Antibody Fv variants modelled against an immunoglobulin-like domain-containing protein from Lachnospiraceae

The binder covered one face of the target, made of neighbouring strands and the loops beside them. The surface was mixed: aromatic and aliphatic side chains lay among acidic residues, a few basic ones, and polar serines and asparagines. The target was an immunoglobulin-like domain-containing protein from Lachnospiraceae, and the binder was an antibody Fv with a heavy and a light chain. All structures and outcomes here were computed, not measured, so whether any design really binds is unknown. Residues are numbered sequentially along each chain as shown, not by an antibody scheme.

Target: MKHLSFLIENTSDKEYRYSPNYFEIEAEQSGTWYQLKQLDDPSKSNEKDCFINPNERLTLEIDVKSFYGELPAGHYRLIKQFAFFESERDWDYDTYNLSCEFTIR
Starting design: VH: EVQLLESGGRLVQPGGSLTLSCAASGFTFSSYNMSWLRQAPGKGLEWVSGISDDGSRKYYAASVKGRFTISRDNSKNTLYLQMNSLTADDTAVYYCAKNYYLGPFIWLFDYWGQGTLVTVSS VL: DIQMTQSPSTLSASVGDRVNITCRASQSIFSFLAWYQQKPGKAPKFLMYKASTLYTGVPSRFSGSGSGTEFTLTISSLQPDDFATYYCQHYVNIPVTFGQGTKVEIK

Predicted structure:
Amino acid sequence: MKHLSFLIENTSDKEYRYSPNYFEIEAEQSGTWYQLKQLDDPSKSNEKDCFINPNERLTLEIDVKSFYGELPAGHYRLIKQFAFFESERDWDYDTYNLSCEFTIR
Amino acid sequence: EVQLLESGGRLVQPGGSLTLSCAASGFTFSSYNMSWLRQAPGKGLEWVSGISDDGSRKYYAASVKGRFTISRDNSKNTLYLQMNSLTADDTAVYYCAKNYYLGPFIWLFDYWGQGTLVTVSS
Amino acid sequence: DIQMTQSPSTLSASVGDRVNITCRASQSIFSFLAWYQQKPGKAPKFLMYKASTLYTGVPSRFSGSGSGTEFTLTISSLQPDDFATYYCQHYVNIPVTFGQGTKVEIK
């Protein structure tokens, strides 16, 4: 079983939100990234948003095996989406995606 | 069978107001984000506004922000779009669309209504 | 906002032809790309998401490829039902935006 852990640090004065089970993994081959298919559609689960408060650090654990099975040796990246909300505008937020590369031997 | 039926499109003058409605059936309306999209005659598709499943979050394209208000009534399975300060650039067929759920911030549209035409002209 | 640019704008083809439609994003959208089909006077139909995953009920002659900024929709053997306008859409963030469309016409 493979778990990925990565550290998230919020150095801003804003609250960030994310869904624990929403992410994508891509594999690199010859300088090009290719999407991997997830085994099931776990995004249909009814999960509550999680939060990273201003100046907070936390470690996210990603259960790669549950979503992709055993990944072969190779070079990969995880893509995870985060959102922050402007508290004065209940109907606006911005999103961004962070990626983190990793290698499986 | 998922069904979405828009209504309320008509001819209005510049500066006017209009409310569009979308009646939904064939799915659990309160479990899905919803959107309004539009298509000007002979033109491509434009996302206009989105609303979360519980109505707590609302989203707008820059071209309509401040003028349009999206809302929903989950007890009536109905989506609404209040359109104010209309201009000729708002002339389009307006579509109600059901979100295809892949995640909390994902906007994809697996079912669309037939559309309702809004014409803004003097 | 992310700009999506499709090419060609119009494509003439015959039944049985292999058709390729290109979609380019103004910045990386990873694989967060969908395709829609629209016939005149009708609402769009959802074809494909995650750049290459077919929506349920979509015929296997449709396929997709690409990641980052360049994507392709392919119809391996064009059928009469496939004459339509095709739109790509990114969904990496909001606002989601569409390409301007590619019309596939009978030759």

In the starting design, the heavy chain's third loop carried F105 onto target A83, F85 and Y93, with P104 against S19 and I106 against Y22. Heavy-chain R57 lay against F85 but close to R17, which has the same charge. Light-chain F30 rested on R77, I79 and N97, and its neighbour S31 hydrogen-bonded to E26. Light-chain K50 formed a salt bridge with E24, while the backbone of light-chain V92 hydrogen-bonded to Q81 and N97. This design was the first reference.

The first variant carried light-chain F30->P + S31->D. It was expected to be a weaker binder, and the reference stayed. F30 had covered R77, I79 and N97, and S31 had bonded to E26; the new side chains had no reliable modelled placement. Loss of the aromatic ring and a new negative charge near E26 may both have hurt, but the pair cannot be separated.

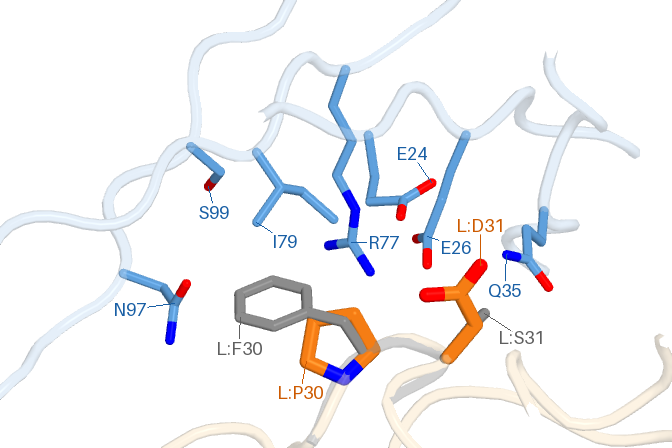
Light-chain F30->P + S31->D laid onto the earlier design's pose, with old side chains in gray, new ones in orange and target residues including E26, R77, I79 and N97 in blue. The close-ups each come from a single predicted structure, whose polar contacts are dashed; the discussion ignores those that don't recur across predictions.

Light-chain S31->K was tried alone. The modelled interaction got weaker, so the reference was kept. Serine had hydrogen-bonded to E26 and touched Q35. A lysine might have been expected to suit the acidic E26, yet its position was not predicted with confidence, and the contacts do not explain the result.

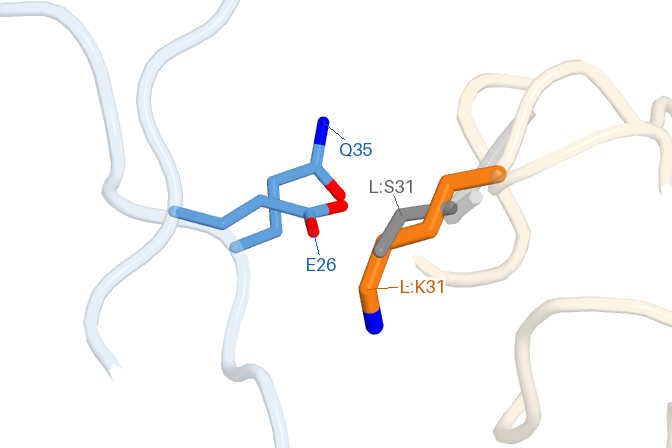
Light-chain S31->K near target E26 and Q35.

Another variant combined heavy-chain K58->Q + light-chain F32->Y. It scored below the reference, which was retained. K58 had lain against target W91, and F32 against E24. Glutamine lacks lysine's positive charge and tyrosine adds a hydroxyl to the ring, but neither new contact set could be trusted, so the loss cannot be assigned to either substitution.

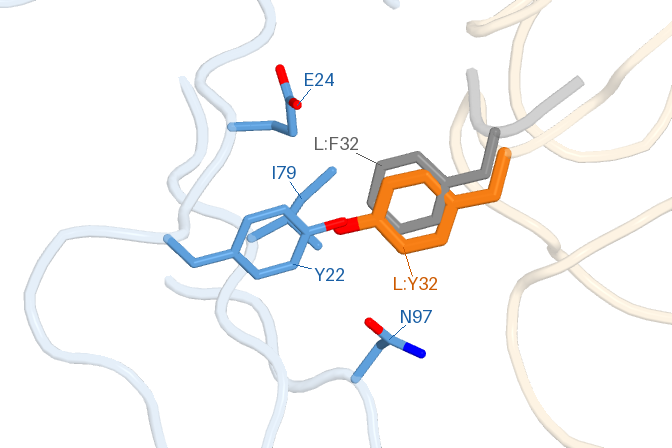
Light-chain F32->Y with target Y22, E24, I79 and N97.

Heavy-chain L102->G + light-chain F30->Y came next. The pair was predicted to destabilize the complex, and the reference did not change. L102 had made only marginal contact with Y22, D41 and S43, whereas F30 had sat firmly on R77, I79 and N97. Tyrosine keeps the ring but adds polarity, which may have suited this site less well. With no dependable pose and two substitutions, that remains tentative.

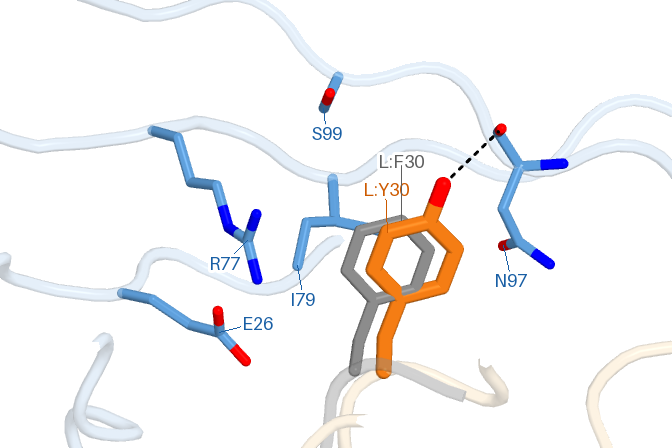
Light-chain F30->Y with target residues including R77, I79, N97 and S99.

The following variant paired light-chain F30->E + S52->N. It was expected to be a weaker binder than the reference, which stayed in place. S52 had only grazed Q35, while F30 had the larger contact. Glutamate could in principle attract R77, but it gives up the nonpolar ring that had covered I79, a plausible cost. The model gave no firm position for either new residue.

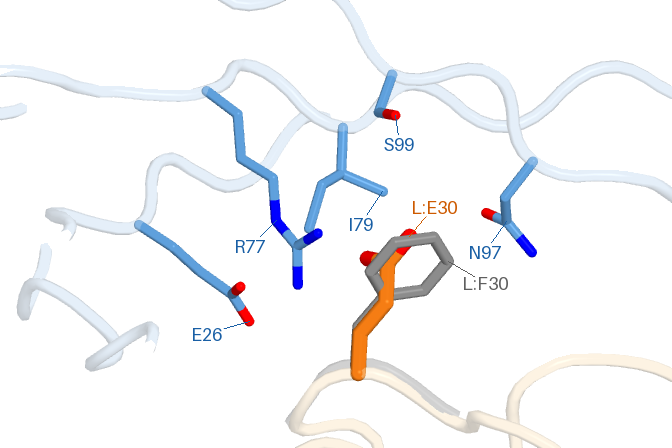
Light-chain F30->E laid onto the earlier design's pose, with target residues including E26, R77, I79 and N97.

In heavy-chain R57->H, a single substitution replaced the arginine near R17. The variant scored below the reference and was not carried forward. Arginine had also lain against F85. Histidine usually carries less positive charge, so easing the like-charge contact was evidently not enough by itself; its own contacts were too uncertain to say more.

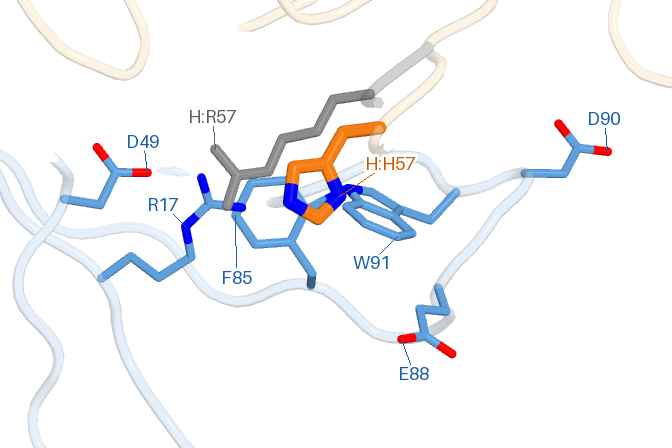
Heavy-chain R57->H with target residues including R17, F85, D90 and W91.

Light-chain V92->N changed one residue in the third light-chain loop. The modelled interaction got much stronger, and this variant became the reference. Valine had offered only backbone hydrogen bonds, to Q81 and N97. Asparagine kept the backbone bond to N97 and added one from its side chain to the same residue, while the bond to Q81 disappeared. Light-chain F30 also reached S99, though light-chain S67 lost its hydrogen bond to E26. The likely gain was a polar side chain facing a polar partner.

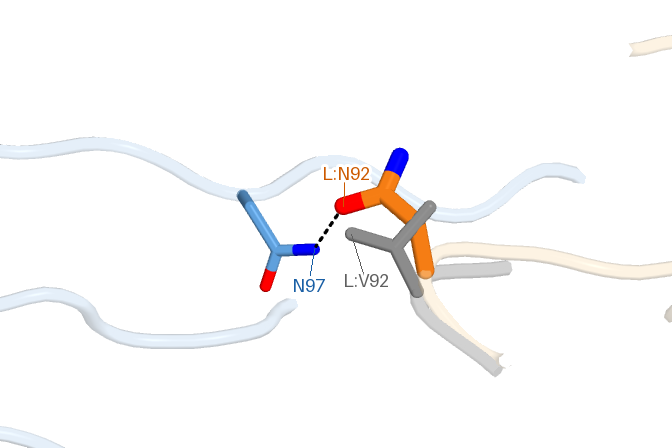
Light-chain V92->N beside target N97.

Heavy-chain F105->L + light-chain F32->Y were then introduced together. This variant was predicted to destabilize the complex strongly, so the reference with N92 remained. In that reference, F105 covered R17, Q81, A83 and F85, and F32 touched E24, I79 and N97. Leucine is smaller than phenylalanine and has no ring, which may have left this broad contact poorly filled. The new pose was unreliable, however, and F32->Y may have contributed.

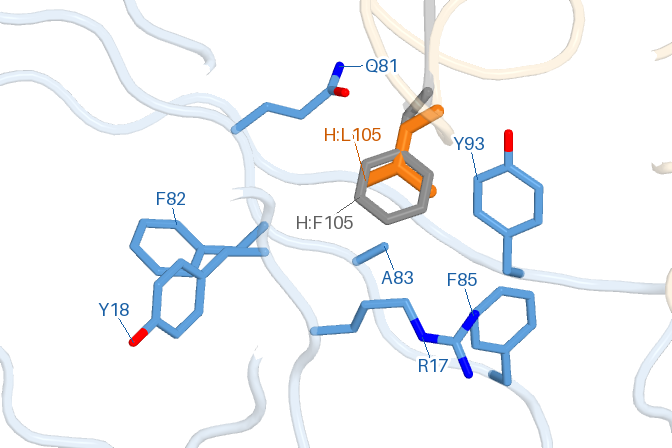
Heavy-chain F105->L with target residues including R17, Q81, A83, F85 and Y93.

The next substitution was heavy-chain P104->Y. Despite new contacts, it was expected to be a weaker binder, and the reference held. Proline had rested on S19; tyrosine lay against D49 and hydrogen-bonded to S19 through its backbone. Heavy-chain L102 and light-chain F32 both gained contact with Y22, and the backbone of light-chain K50 bonded to Q35. Heavy-chain K65 lost W91 and light-chain F30 lost S99. This balance does not clearly account for the outcome.

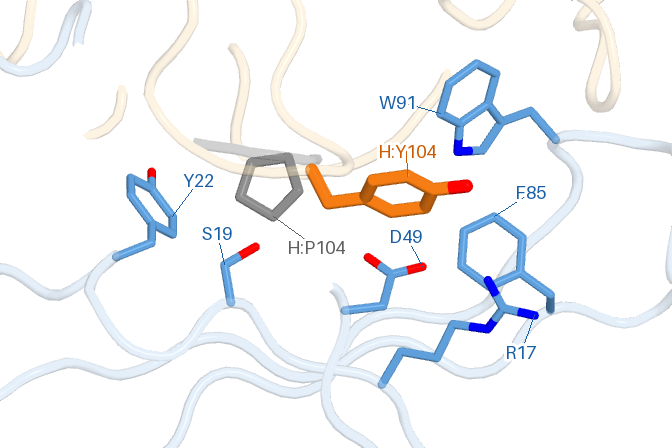
Heavy-chain P104->Y with target residues including S19, Y22, D49 and F85.

Heavy-chain P104->Y + I106->V placed the same tyrosine beside a smaller aliphatic residue. The pair was predicted to stabilize the complex, and it became the reference. Y104 again lay against D49, and V106 kept the contact with Y22 that I106 had made. Heavy-chain F105 gained Y18 and a backbone hydrogen bond to Q81, while light-chain S31 lost its bond to E26. Since P104->Y alone had fared worse, valine appeared to matter in this setting, perhaps by giving the loop a little more room; I106->V was not tested alone.

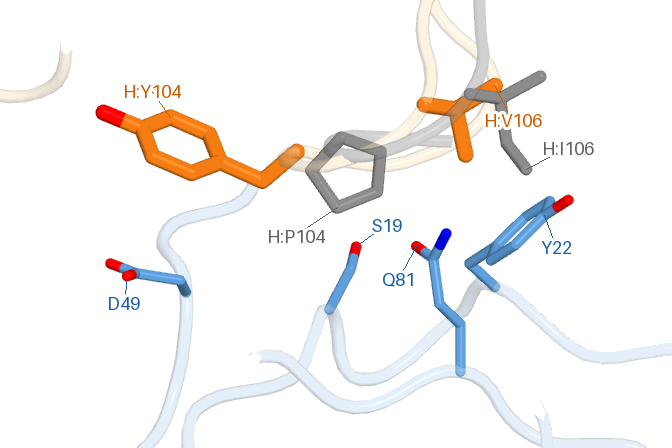
Heavy-chain P104->Y + I106->V with target S19, Y22, D49 and Q81.

Light-chain F30->H was tested by itself. The modelled interaction got much weaker, and the reference was unchanged. Phenylalanine had covered R77, I79 and N97. Histidine retains an aromatic ring but is smaller and more polar, so a nonpolar ring seems to be what this site favors. No contact of the histidine could be assigned with confidence.

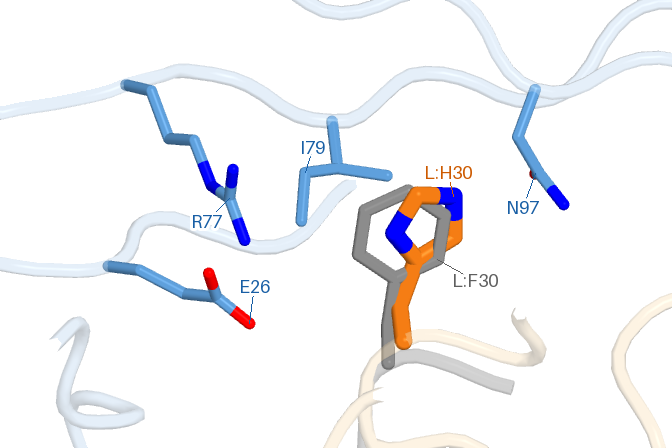
Light-chain F30->H with target E26, R77, I79 and N97.

A further variant joined light-chain S31->V + F32->M. It scored far below the reference, which was kept. V31 lay against E24 and Q35, where serine had made only slight contact with E26 and Q35. M32 moved to Y22 and Q81, leaving the E24, I79 and N97 contacts of F32. The whole pose shifted: heavy-chain S52, R57 and K58 gained W91, but heavy-chain F105 lost its backbone bond to Q81, light-chain F30 lost R77 and light-chain N92 lost its backbone bond to N97. Losing the flat ring at position 32 may have contributed, though the two substitutions cannot be separated.

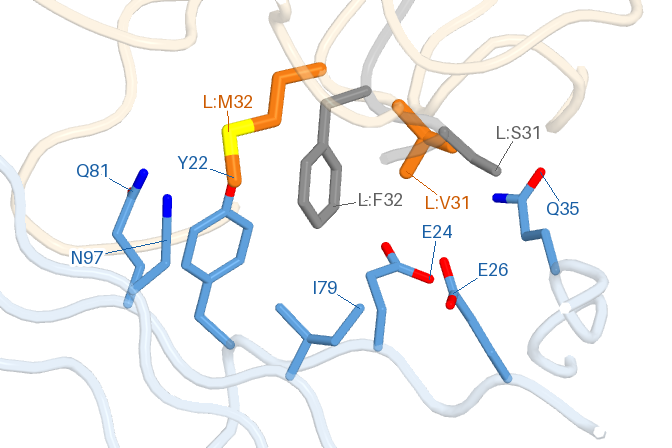
Light-chain S31->V + F32->M with target residues including Y22, E24, Q35, I79 and N97.

Light-chain Y55->H altered a residue in the second light-chain loop. It was predicted to leave the complex about as stable as before, and the reference stayed. Neither tyrosine nor histidine made a lasting contact with the target, which fits the lack of change.

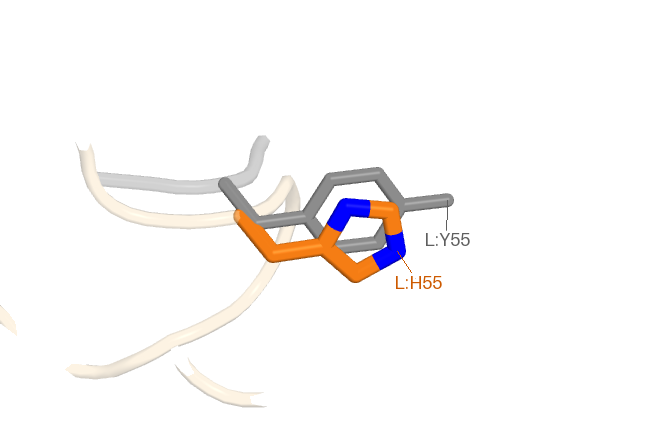
Light-chain Y55->H, with no target residue close enough to be drawn.

Heavy-chain V106->T exchanged valine for a side chain of similar size. The variant was expected to be a much weaker binder, and V106 was retained. Threonine still lay against Y22, but the pose shifted. Heavy-chain R57 bonded through its side chain to the backbones of S87 and D90, and heavy-chain S52 met W91. In exchange, heavy-chain F105 lost its backbone bond to Q81, and light-chain F30 and F32 lost R77 and N97 respectively. The hydroxyl's polarity may have been poorly suited to the contact with Y22.

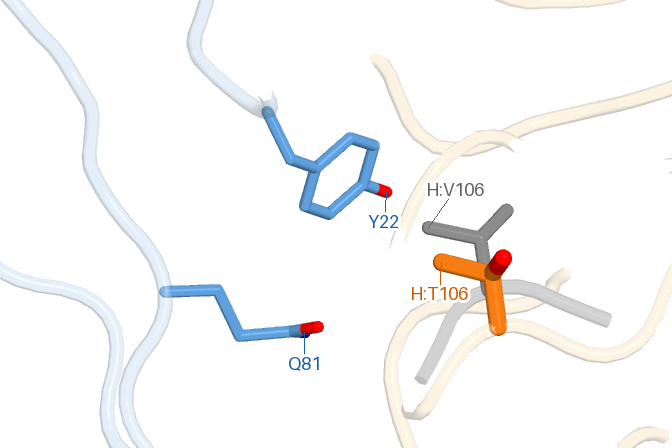
Heavy-chain V106->T with target Y22 and Q81.

With light-chain S52->A, a small polar residue became a small nonpolar one. The modelled interaction stayed about the same, so the reference was not replaced. Serine had only brushed Q35, and alanine made no steady contact. Elsewhere, light-chain S31 regained its bond to E26 and heavy-chain F105 lost Y18.

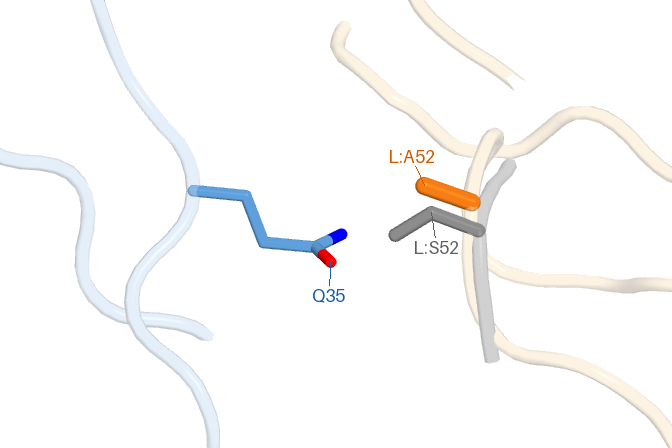
Light-chain S52->A near target Q35.

Heavy-chain V106->M returned to the position facing Y22. It was predicted to destabilize the complex strongly, and valine was kept. Methionine is also nonpolar but longer and more flexible, so its size may have been the difficulty. Its modelled placement was too uncertain to show which contacts were lost.

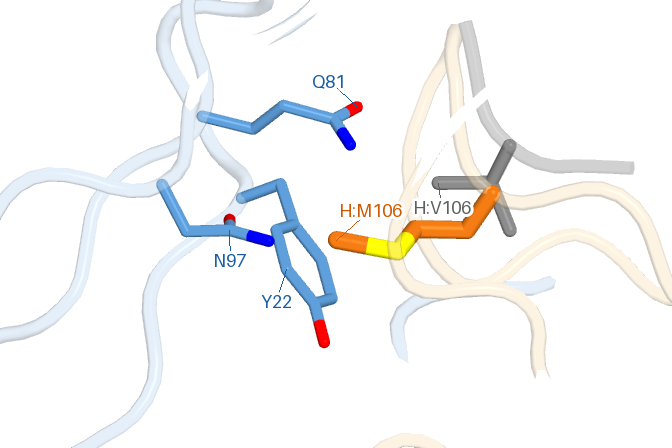
Heavy-chain V106->M with target Y22, Q81 and N97.

Heavy-chain R57->I replaced the charged side chain near R17 with an aliphatic one. This variant scored above the reference and took its place. Isoleucine kept contact with F85 and added Y93, without arginine's like charge beside R17. Heavy-chain N33 gained a hydrogen bond to N46, and K58 gained a salt bridge with D90 and a backbone bond to Y93, while heavy-chain F105 lost Y18. A nonpolar side chain probably suited the two target rings better.

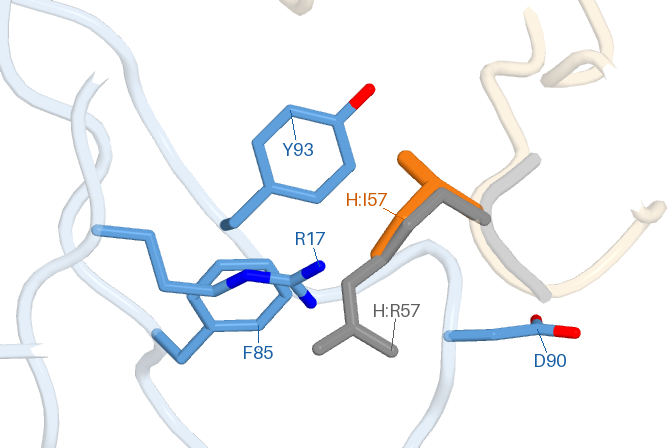
Heavy-chain R57->I with target R17, F85, D90 and Y93.

The R57->I variant was the best design overall. It combined heavy-chain R57->I, P104->Y and I106->V with light-chain V92->N, and was expected to be a much stronger binder than the starting design.

Best design: VH: EVQLLESGGRLVQPGGSLTLSCAASGFTFSSYNMSWLRQAPGKGLEWVSGISDDGSIKYYAASVKGRFTISRDNSKNTLYLQMNSLTADDTAVYYCAKNYYLGYFVWLFDYWGQGTLVTVSS VL: DIQMTQSPSTLSASVGDRVNITCRASQSIFSFLAWYQQKPGKAPKFLMYKASTLYTGVPSRFSGSGSGTEFTLTISSLQPDDFATYYCQHYNNIPVTFGQGTKVEIK

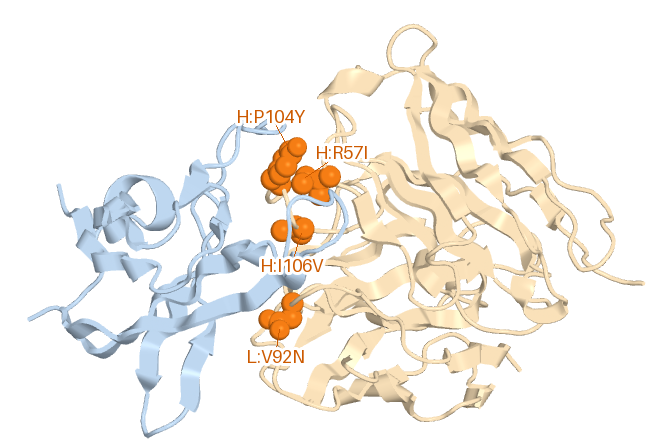
The whole final complex, with the target in pale blue, the binder in pale orange and the side chains that differ from the start as orange spheres.

Taken together, the predictions favored a nonpolar core with polar or charged contacts around it. Light-chain position 30 favored phenylalanine over R77, I79, N97 and S99: histidine alone was much worse, and proline, tyrosine and glutamate each fared worse in combinations. Heavy-chain position 57 favored isoleucine against F85 and Y93 over arginine or histidine. Heavy-chain position 106 favored valine against Y22 over threonine or methionine, and its advantage over isoleucine was seen only together with Y104. That tyrosine helped only in the pair.

Among the polar contacts, light-chain N92 to N97 had the clearest support, because a single substitution gave a large predicted gain. Heavy-chain K58 with D90 and light-chain K50 with E24 placed positive charges against acidic residues; K50 was never varied, and K58 only in a pair. Large aromatic residues at heavy-chain 105 and light-chain 32 also looked worth keeping, although their replacements were always tested in combination. The predictions advised against polar replacements for light-chain F30, lysine at light-chain 31, and a polar or longer side chain at heavy-chain 106. Light-chain positions 52 and 55 offered little to gain, since S52->A and Y55->H changed almost nothing.